# Substitutions in a minibinder against a BrnT family toxin

The target is a bacterial BrnT family toxin.

Target sequence: MDFEWDENKRLRNLDKHNIDFAVATEVFQDQERIETEDTREDYGEERIQVIGMAKPGILFVVYTERNSGNSYRLISARRANRKERAIYNSMLGQ

Starting binder sequence: SKKERKKRIKRIAKYFRDVAEKYVVDEETKEEVKKLIKERAEKEDNEREATLFFARLVKEGVQGEPDPNIRSLMISLAEKRAKKLIAQ

Predicted structure:
């Protein structure tokens, strides 16, 4: 799987959330990740929300598919909040 | 065996009742979902059908969650967990 992003967005995300998109790609190796479609607005493209584990901990990542599903374009990444972490931990059967 | 299958169905039912307890906001809905899960688990012999029913009840119960991102994640949780349990 290839990953891509807007470099200016990566820098703003790193400044705002202290999460590098390069590190956030680790959530896609997490077999227990939970994905759902972002339907809050019509973005002109499908956006997917995922909660999953990476080196800094459980992250909330927004991405979209590109190149007929051959790449994921990262849009934002941050640490999961308390409710999101509880949902992720429920997936683990805890 | 039939006895072991009933035990598994009851264990799966407990998981989904616990999810309903944690995440269904409306108390009346929460108690109804938990009751329906328990009643179906006592009658059902088909683990796959029971698991799908429990997941559907939880997905319907979490519609009252006001945060749409949290609501969508809880729906996806119920679906992914049911899929994993059926695959076992």
């Amino acid at each position: 799987m290839d990953f891509e992003w807007d470099e200016n967005k990566r820098l703003r995300n790193l400044d705002k959330h202290n999460i590098d998109f390069a590190v956030a790609t680790e959530v896609f190796q997490d077999q227990e990740r939970i994905e759902t479609e972002d339907t809050r607005e019509d973005y002109g493209e499908e956006r997917i929300q995922v909660i999953g584990m990476a080196k800094p901990g459980i992250l909330f990542v927004v991405y979209t598919e590109r190149n007929s599903g051959n790449s994921y374009r990262l849009i934002s990444a941050r640490r999961a909040n308390r409710k999101e972490r509880a949902i992720y931990n429920s997936m683990l059967g805890q | 065996s039939k006895k072991e299958r009933k035990k598994r169905i009851k264990r799966i039912a407990k998981y989904f009742r616990d999810v309903a307890e944690k995440y269904v906001v409306d108390e009346e809905t929460k108690e109804e979902v938990k009751k329906l899960i328990k009643e179906r688990a006592e009658k059902e012999d088909n683990e796959r059908e029971a698991t799908l029913f429990f997941a559907r009840l939880v997905k319907e119960g979490v519609q009252g969650e006001p945060d749409p991102n949290i609501r969508s994640l809880m729906i996806s949780l119920a679906e992914k967990r049911a899929k994993k349990l059926i695959a076992q």

Every structure and binding effect described here is a computational prediction, not a measurement.

## Design 1: N69T

Binder N69, in helix 4, hydrogen-bonds to Q49 on a target strand. With N69T on the binder, predicted affinity increases greatly relative to the starting design.

Threonine keeps that bond and also packs against target F60, while binder R81 gains a hydrogen bond to the backbone of target G93. Threonine's hydroxyl and methyl groups probably suit a site that is part polar and part aromatic. N69T is carried forward, making this design the baseline, the best so far.

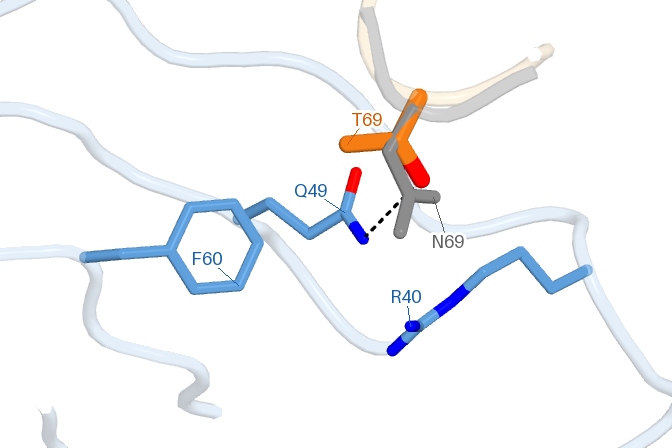
N69T, with the old side chain in gray, the new one in orange, and target R40, Q49 and F60 in blue. Dashes in these pictures mark polar contacts in a single prediction; the text follows the consensus of the predictions, so the two can differ.

## Design 2: L73S

Binder L73, in helix 4, rests against T36 and I51 on the target's strands and I87 on its helix. With L73S in place, modelled binding is far weaker than for the baseline.

The binder has no reliable placement on the target. Serine is probably too small and polar to fill this largely nonpolar space, and L73 stays.

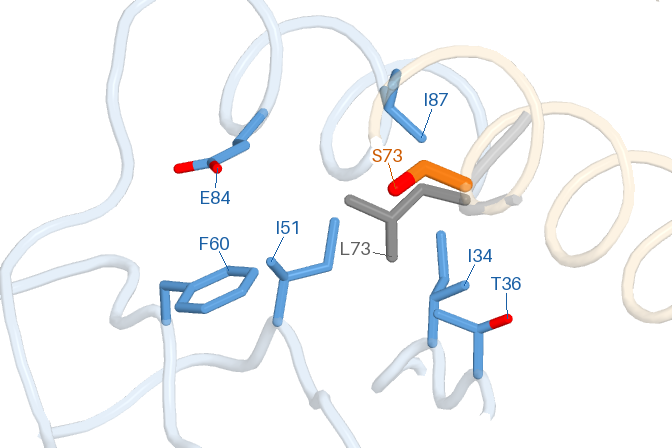
L73S laid onto the baseline's pose, among target I34, T36, I51 and I87.

## Design 3: R81N

Binder R81, in helix 4, lies against target M91 and hydrogen-bonds to the backbone of M91, G93 and Q94. Once R81N is made, the predicted interaction is undermined.

Asparagine touches target M91 and L92 and bonds to the L92 backbone. Binder Y15, K84 and L85 also gain contact with L92, while binder E65 loses a salt bridge to target K83. These mixed changes do not clearly explain the result, though a longer side chain may fit better here. R81 stays.

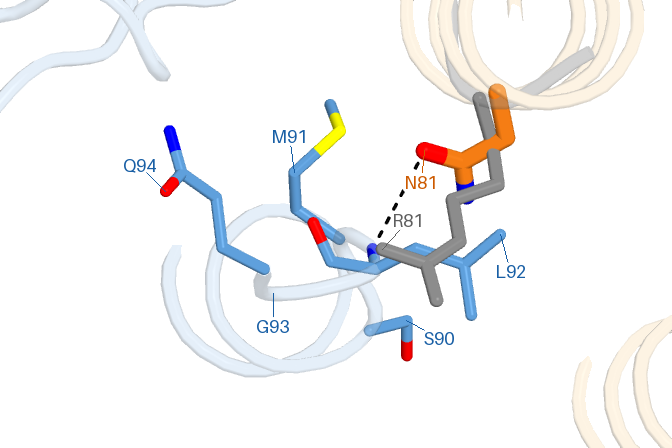
R81N beside target M91, L92, G93 and Q94.

## Design 4: Y15H and I70R

Binder Y15, in helix 1, hydrogen-bonds to the backbone of target S90, and binder I70, in helix 4, contacts target K83 and I87. The variant carrying Y15H and I70R has much lower predicted affinity than the baseline.

No dependable bound structure emerges. Arginine may bring an unwelcome positive charge close to target K83, and histidine may fall short of S90, but the effects cannot be separated. Neither substitution is kept.

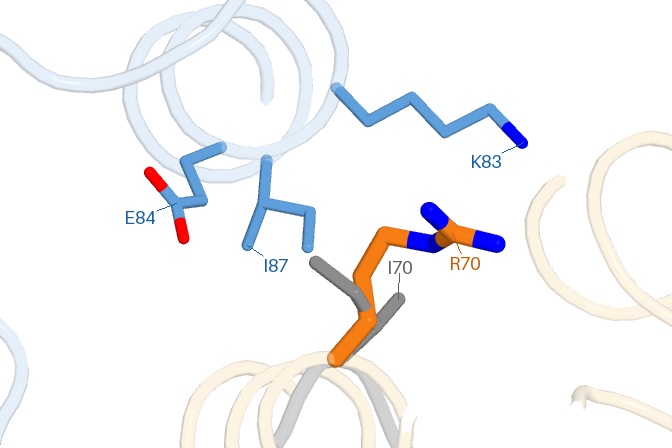
I70R with target K83, E84 and I87.

## Design 5: S76Q and L77A

In binder helix 4, S76 hydrogen-bonds to the backbone of target E35, and L77 nestles among target I34, I87, S90 and M91. With S76Q and L77A in place, binding is expected to be far weaker than for the baseline.

The complex cannot be modelled with confidence. Alanine probably leaves a hydrophobic gap, and glutamine may be too long for serine's close approach to the strand. Either could be responsible, and both are dropped.

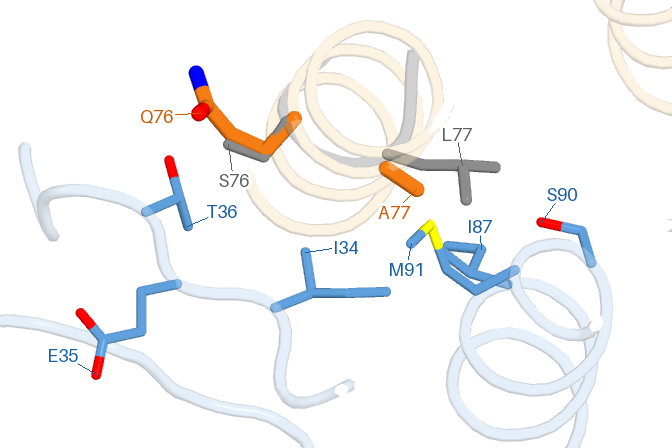
S76Q and L77A with target I34, E35, I87, S90 and M91.

## Design 6: Y15K and L73F

Binder Y15 bonds to the target's S90 backbone, while binder L73 sits against target T36, I51 and I87. Once Y15K and L73F are made, the computed interaction is severely weakened.

Lysine gives up the S90 bond and touches target Q94. Phenylalanine keeps leucine's partners and adds target I34, E35, Q49, V50 and F60. Binder T69 loses target F60, and binder R81 shifts from target M91 to the S90 backbone. The wider packing apparently fails to offset the losses, although this design alone cannot assign the cost to either substitution. The baseline is unchanged.

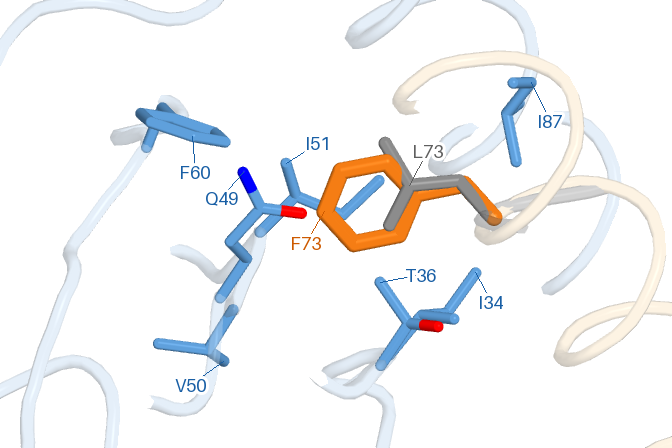
L73F among target I34, T36, Q49, I51, F60 and I87.

## Design 7: S72Y

Binder S72, in helix 4, touches target T36 and hydrogen-bonds to it. With S72Y on the binder, predicted affinity falls sharply relative to the baseline.

Tyrosine still touches T36 but makes no hydrogen bond, and binder R81 loses its bonds to the backbone of target M91 and G93. A bulky ring this close to the strand may push helix 4 out of position. S72Y is not kept.

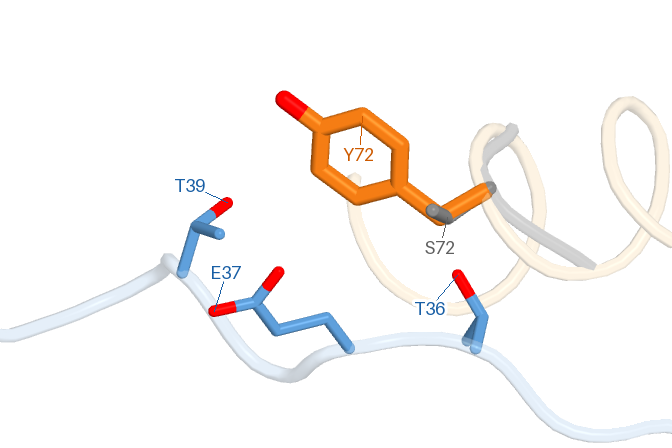
S72Y next to target T36, E37 and T39.

## Design 8: Y23M

Binder Y23, in helix 1, packs against target I87 and S90, and hydrogen-bonds to S90 and to the backbone of A86 and I87. With Y23M in place, modelled binding is stronger than for the baseline.

Methionine retains only the packing against I87, so the contacts alone do not explain the gain. A slimmer side chain may settle against the target helix more easily than tyrosine does. Y23M joins N69T in the baseline.

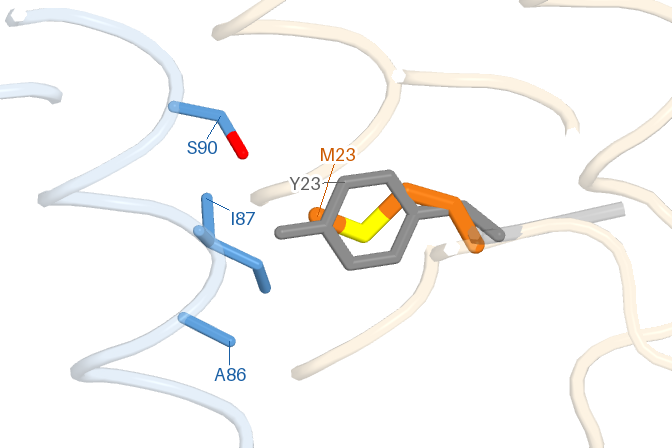
Y23M facing target A86, I87 and S90.

## Design 9: S72Y and K80Y

Binder S72 touches target T36. Further along helix 4, K80 hydrogen-bonds to the backbone of target Q31 and R33 and lies against E32 and M91. Once S72Y and K80Y are made, the predicted interaction is greatly undermined.

The binder's position becomes uncertain. S72Y is already costly alone in design 7, so the share of K80Y is unknown, though tyrosine is unlikely to reproduce lysine's bonds to the target loop. Neither is carried forward.

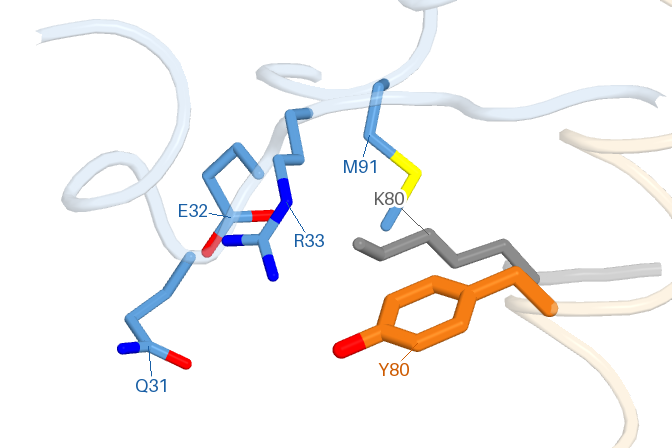
K80Y laid onto the baseline's pose, with target Q31, E32, R33 and M91.

## Design 10: I70G

Binder I70 lies against K83, E84 and I87 on the target helix. The I70G variant has decreased predicted affinity relative to the baseline.

Glycine only grazes K83 and I87, and binder M74 picks up a contact with target K83. That probably does not replace isoleucine's nonpolar bulk, and glycine may also loosen the binder helix. I70 stays.

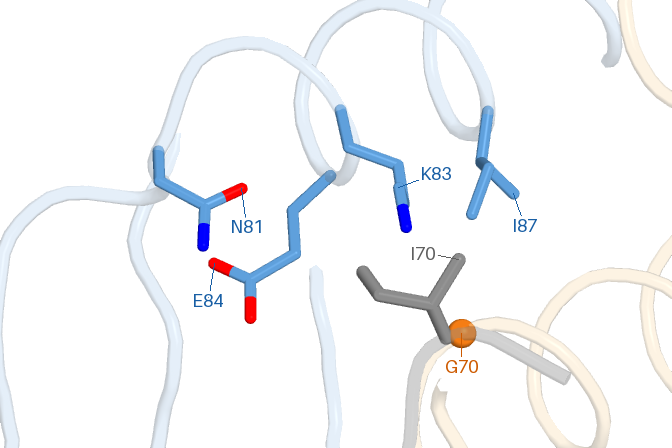
I70G with target K83, E84 and I87.

## Design 11: L73F

Binder L73, which contacts target T36, I51 and I87, now becomes phenylalanine with no accompanying substitution. With L73F in place, computed binding is about the same as for the baseline.

The ring again adds target I34, E35, Q49, V50 and F60, but binder T69 loses its hold on Q49 and F60, so gains and losses may cancel. This points to Y15K as the likelier cause of the drop in design 6, although the baselines differ at binder position 23. L73 is retained.

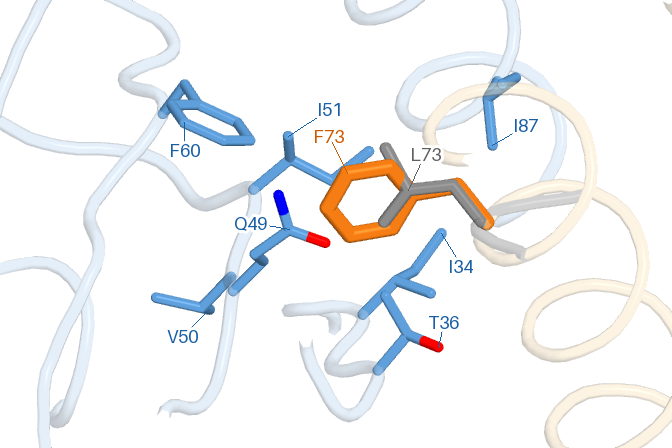
L73F with target T36, Q49, V50, I51, F60 and I87.

## Design 12: M23H and S72G

Binder M23 contacts target I87, and binder S72 contacts target T36. Once M23H and S72G are made, the predicted interaction is strengthened.

Histidine packs against target A86 and I87 and hydrogen-bonds to S90, while glycine hardly reaches T36. Binder Y15, T69 and L73 gain packing against target S90, Q49 and I34, respectively. In exchange, binder E65, I70 and R81 lose their respective contacts with target K83, E84 and G93.

Histidine may offer both packing and a hydrogen bond in a smaller ring than tyrosine's, and glycine may let helix 4 sit closer to the strands. Neither can be credited alone, and both enter the baseline.

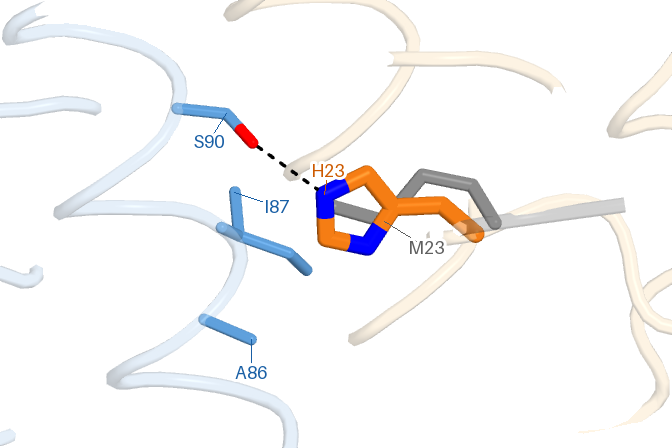
M23H beside target A86, I87 and S90.

## Design 13: R81M

Binder R81 now lies along target M91 and hydrogen-bonds to its backbone. With R81M on the binder, predicted affinity roughly matches the baseline.

Methionine keeps the packing without the bond. Taken with R81N, this suggests that a long side chain matters more here than charge or hydrogen bonding. The baseline keeps R81.

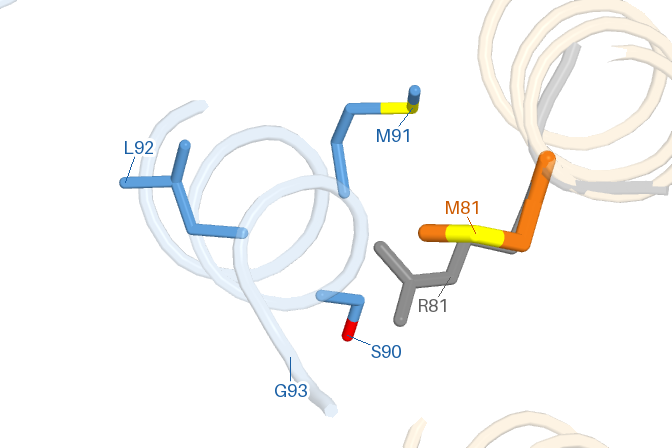
R81M near target S90, M91, L92 and G93.

## Design 14: H23N

Binder H23 rests on target A86 and I87 and hydrogen-bonds to S90. With H23N in place, binding is predicted to be weaker than for the baseline.

Asparagine keeps the bond but loses the packing. Binder Y15 and K80 also stop packing against target S90 and E32, respectively. The hydrogen bond seems insufficient without nonpolar contact with the target helix, and H23 stays.

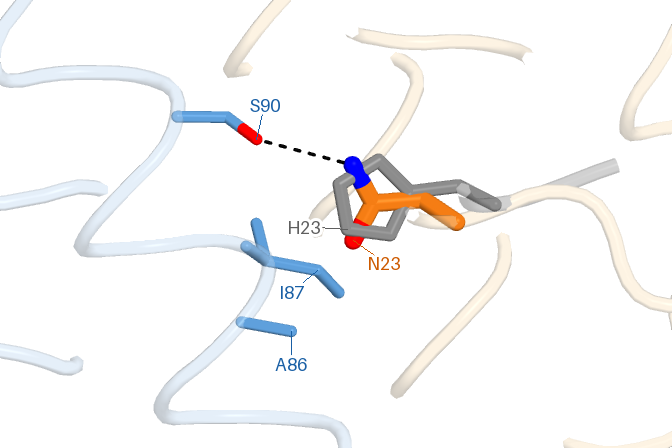
H23N with target A86, I87 and S90.

## Design 15: H23I and I70H

Both binder positions face the target helix, H23 at A86, I87 and S90, and I70 at K83 and I87. Once H23I and I70H are made, the modelled interaction is much weaker.

Isoleucine only brushes target I87 and S90. The new histidine contacts target K83 and E84, bonding to E84, but leaves I87. Among other shifts, binder E65 regains its salt bridge to target K83, and binder R81 loses its bond to target M91. Poorer coverage of I87 from both positions is a plausible cause, but neither substitution is isolated. Both are dropped.

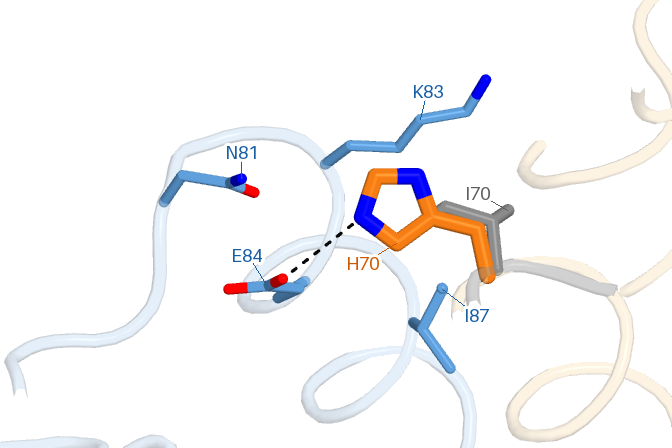
I70H beside target K83, E84 and I87.

## Design 16: L73N

Binder L73 now packs against target I34, T36, I51 and I87. The L73N variant has far lower predicted affinity than the baseline.

No convincing bound arrangement is found. Asparagine is close to leucine in size, so together with L73S and L73F this suggests that the site needs hydrophobic character as well as volume. L73 stays.

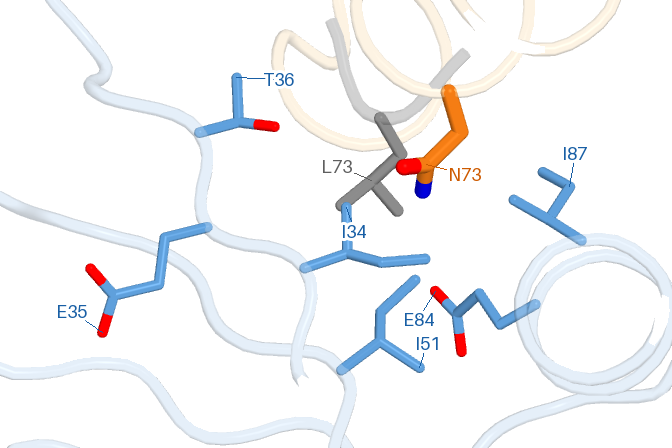
L73N among target I34, T36, I51 and I87.

## The best design and what the target favors

Design 12 is the best overall. It carries Y23H, N69T and S72G relative to the start, has a confidently modelled interface, and is predicted to bind far better than the starting design.

Final binder sequence: SKKERKKRIKRIAKYFRDVAEKHVVDEETKEEVKKLIKERAEKEDNEREATLFFARLVKEGVQGEPDPTIRGLMISLAEKRAKKLIAQ

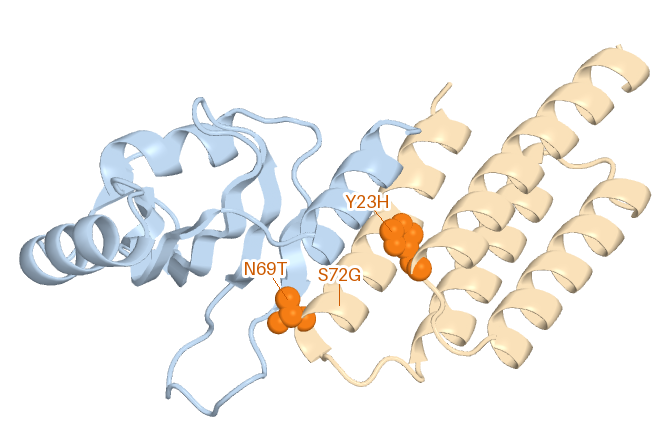
The whole final complex, with the target in pale blue, the binder in pale orange, and the side chains that differ from the start as orange spheres.

The predictions favor a binder whose helix 4 lays hydrophobic side chains across target I34, I51, I87 and M91. Binder position 73 is central: leucine and phenylalanine both serve, while polar serine and asparagine are very costly. Isoleucine at 70 does better than glycine. Leucine at 77 also appears worth keeping, although it is replaced only alongside S76.

Around this core, the predictions favor threonine at binder position 69, reaching target Q49 and F60. Position 72 appears to need a small residue, and position 81 a long one, arginine or methionine, against target M91. In helix 1, position 23 does best with a medium-sized side chain that packs against target I87, either methionine or, together with S72G, histidine. Binder Y15, S76 and K80 hydrogen-bond to the target backbone and are reasonable to preserve, though the evidence comes only from paired substitutions.

The predictions disfavor polar residues in the hydrophobic core, a bulky ring at binder position 72, and asparagine at 23 or 81. Added contacts alone are a poor guide, since a side chain that gains them can cost its neighbors theirs.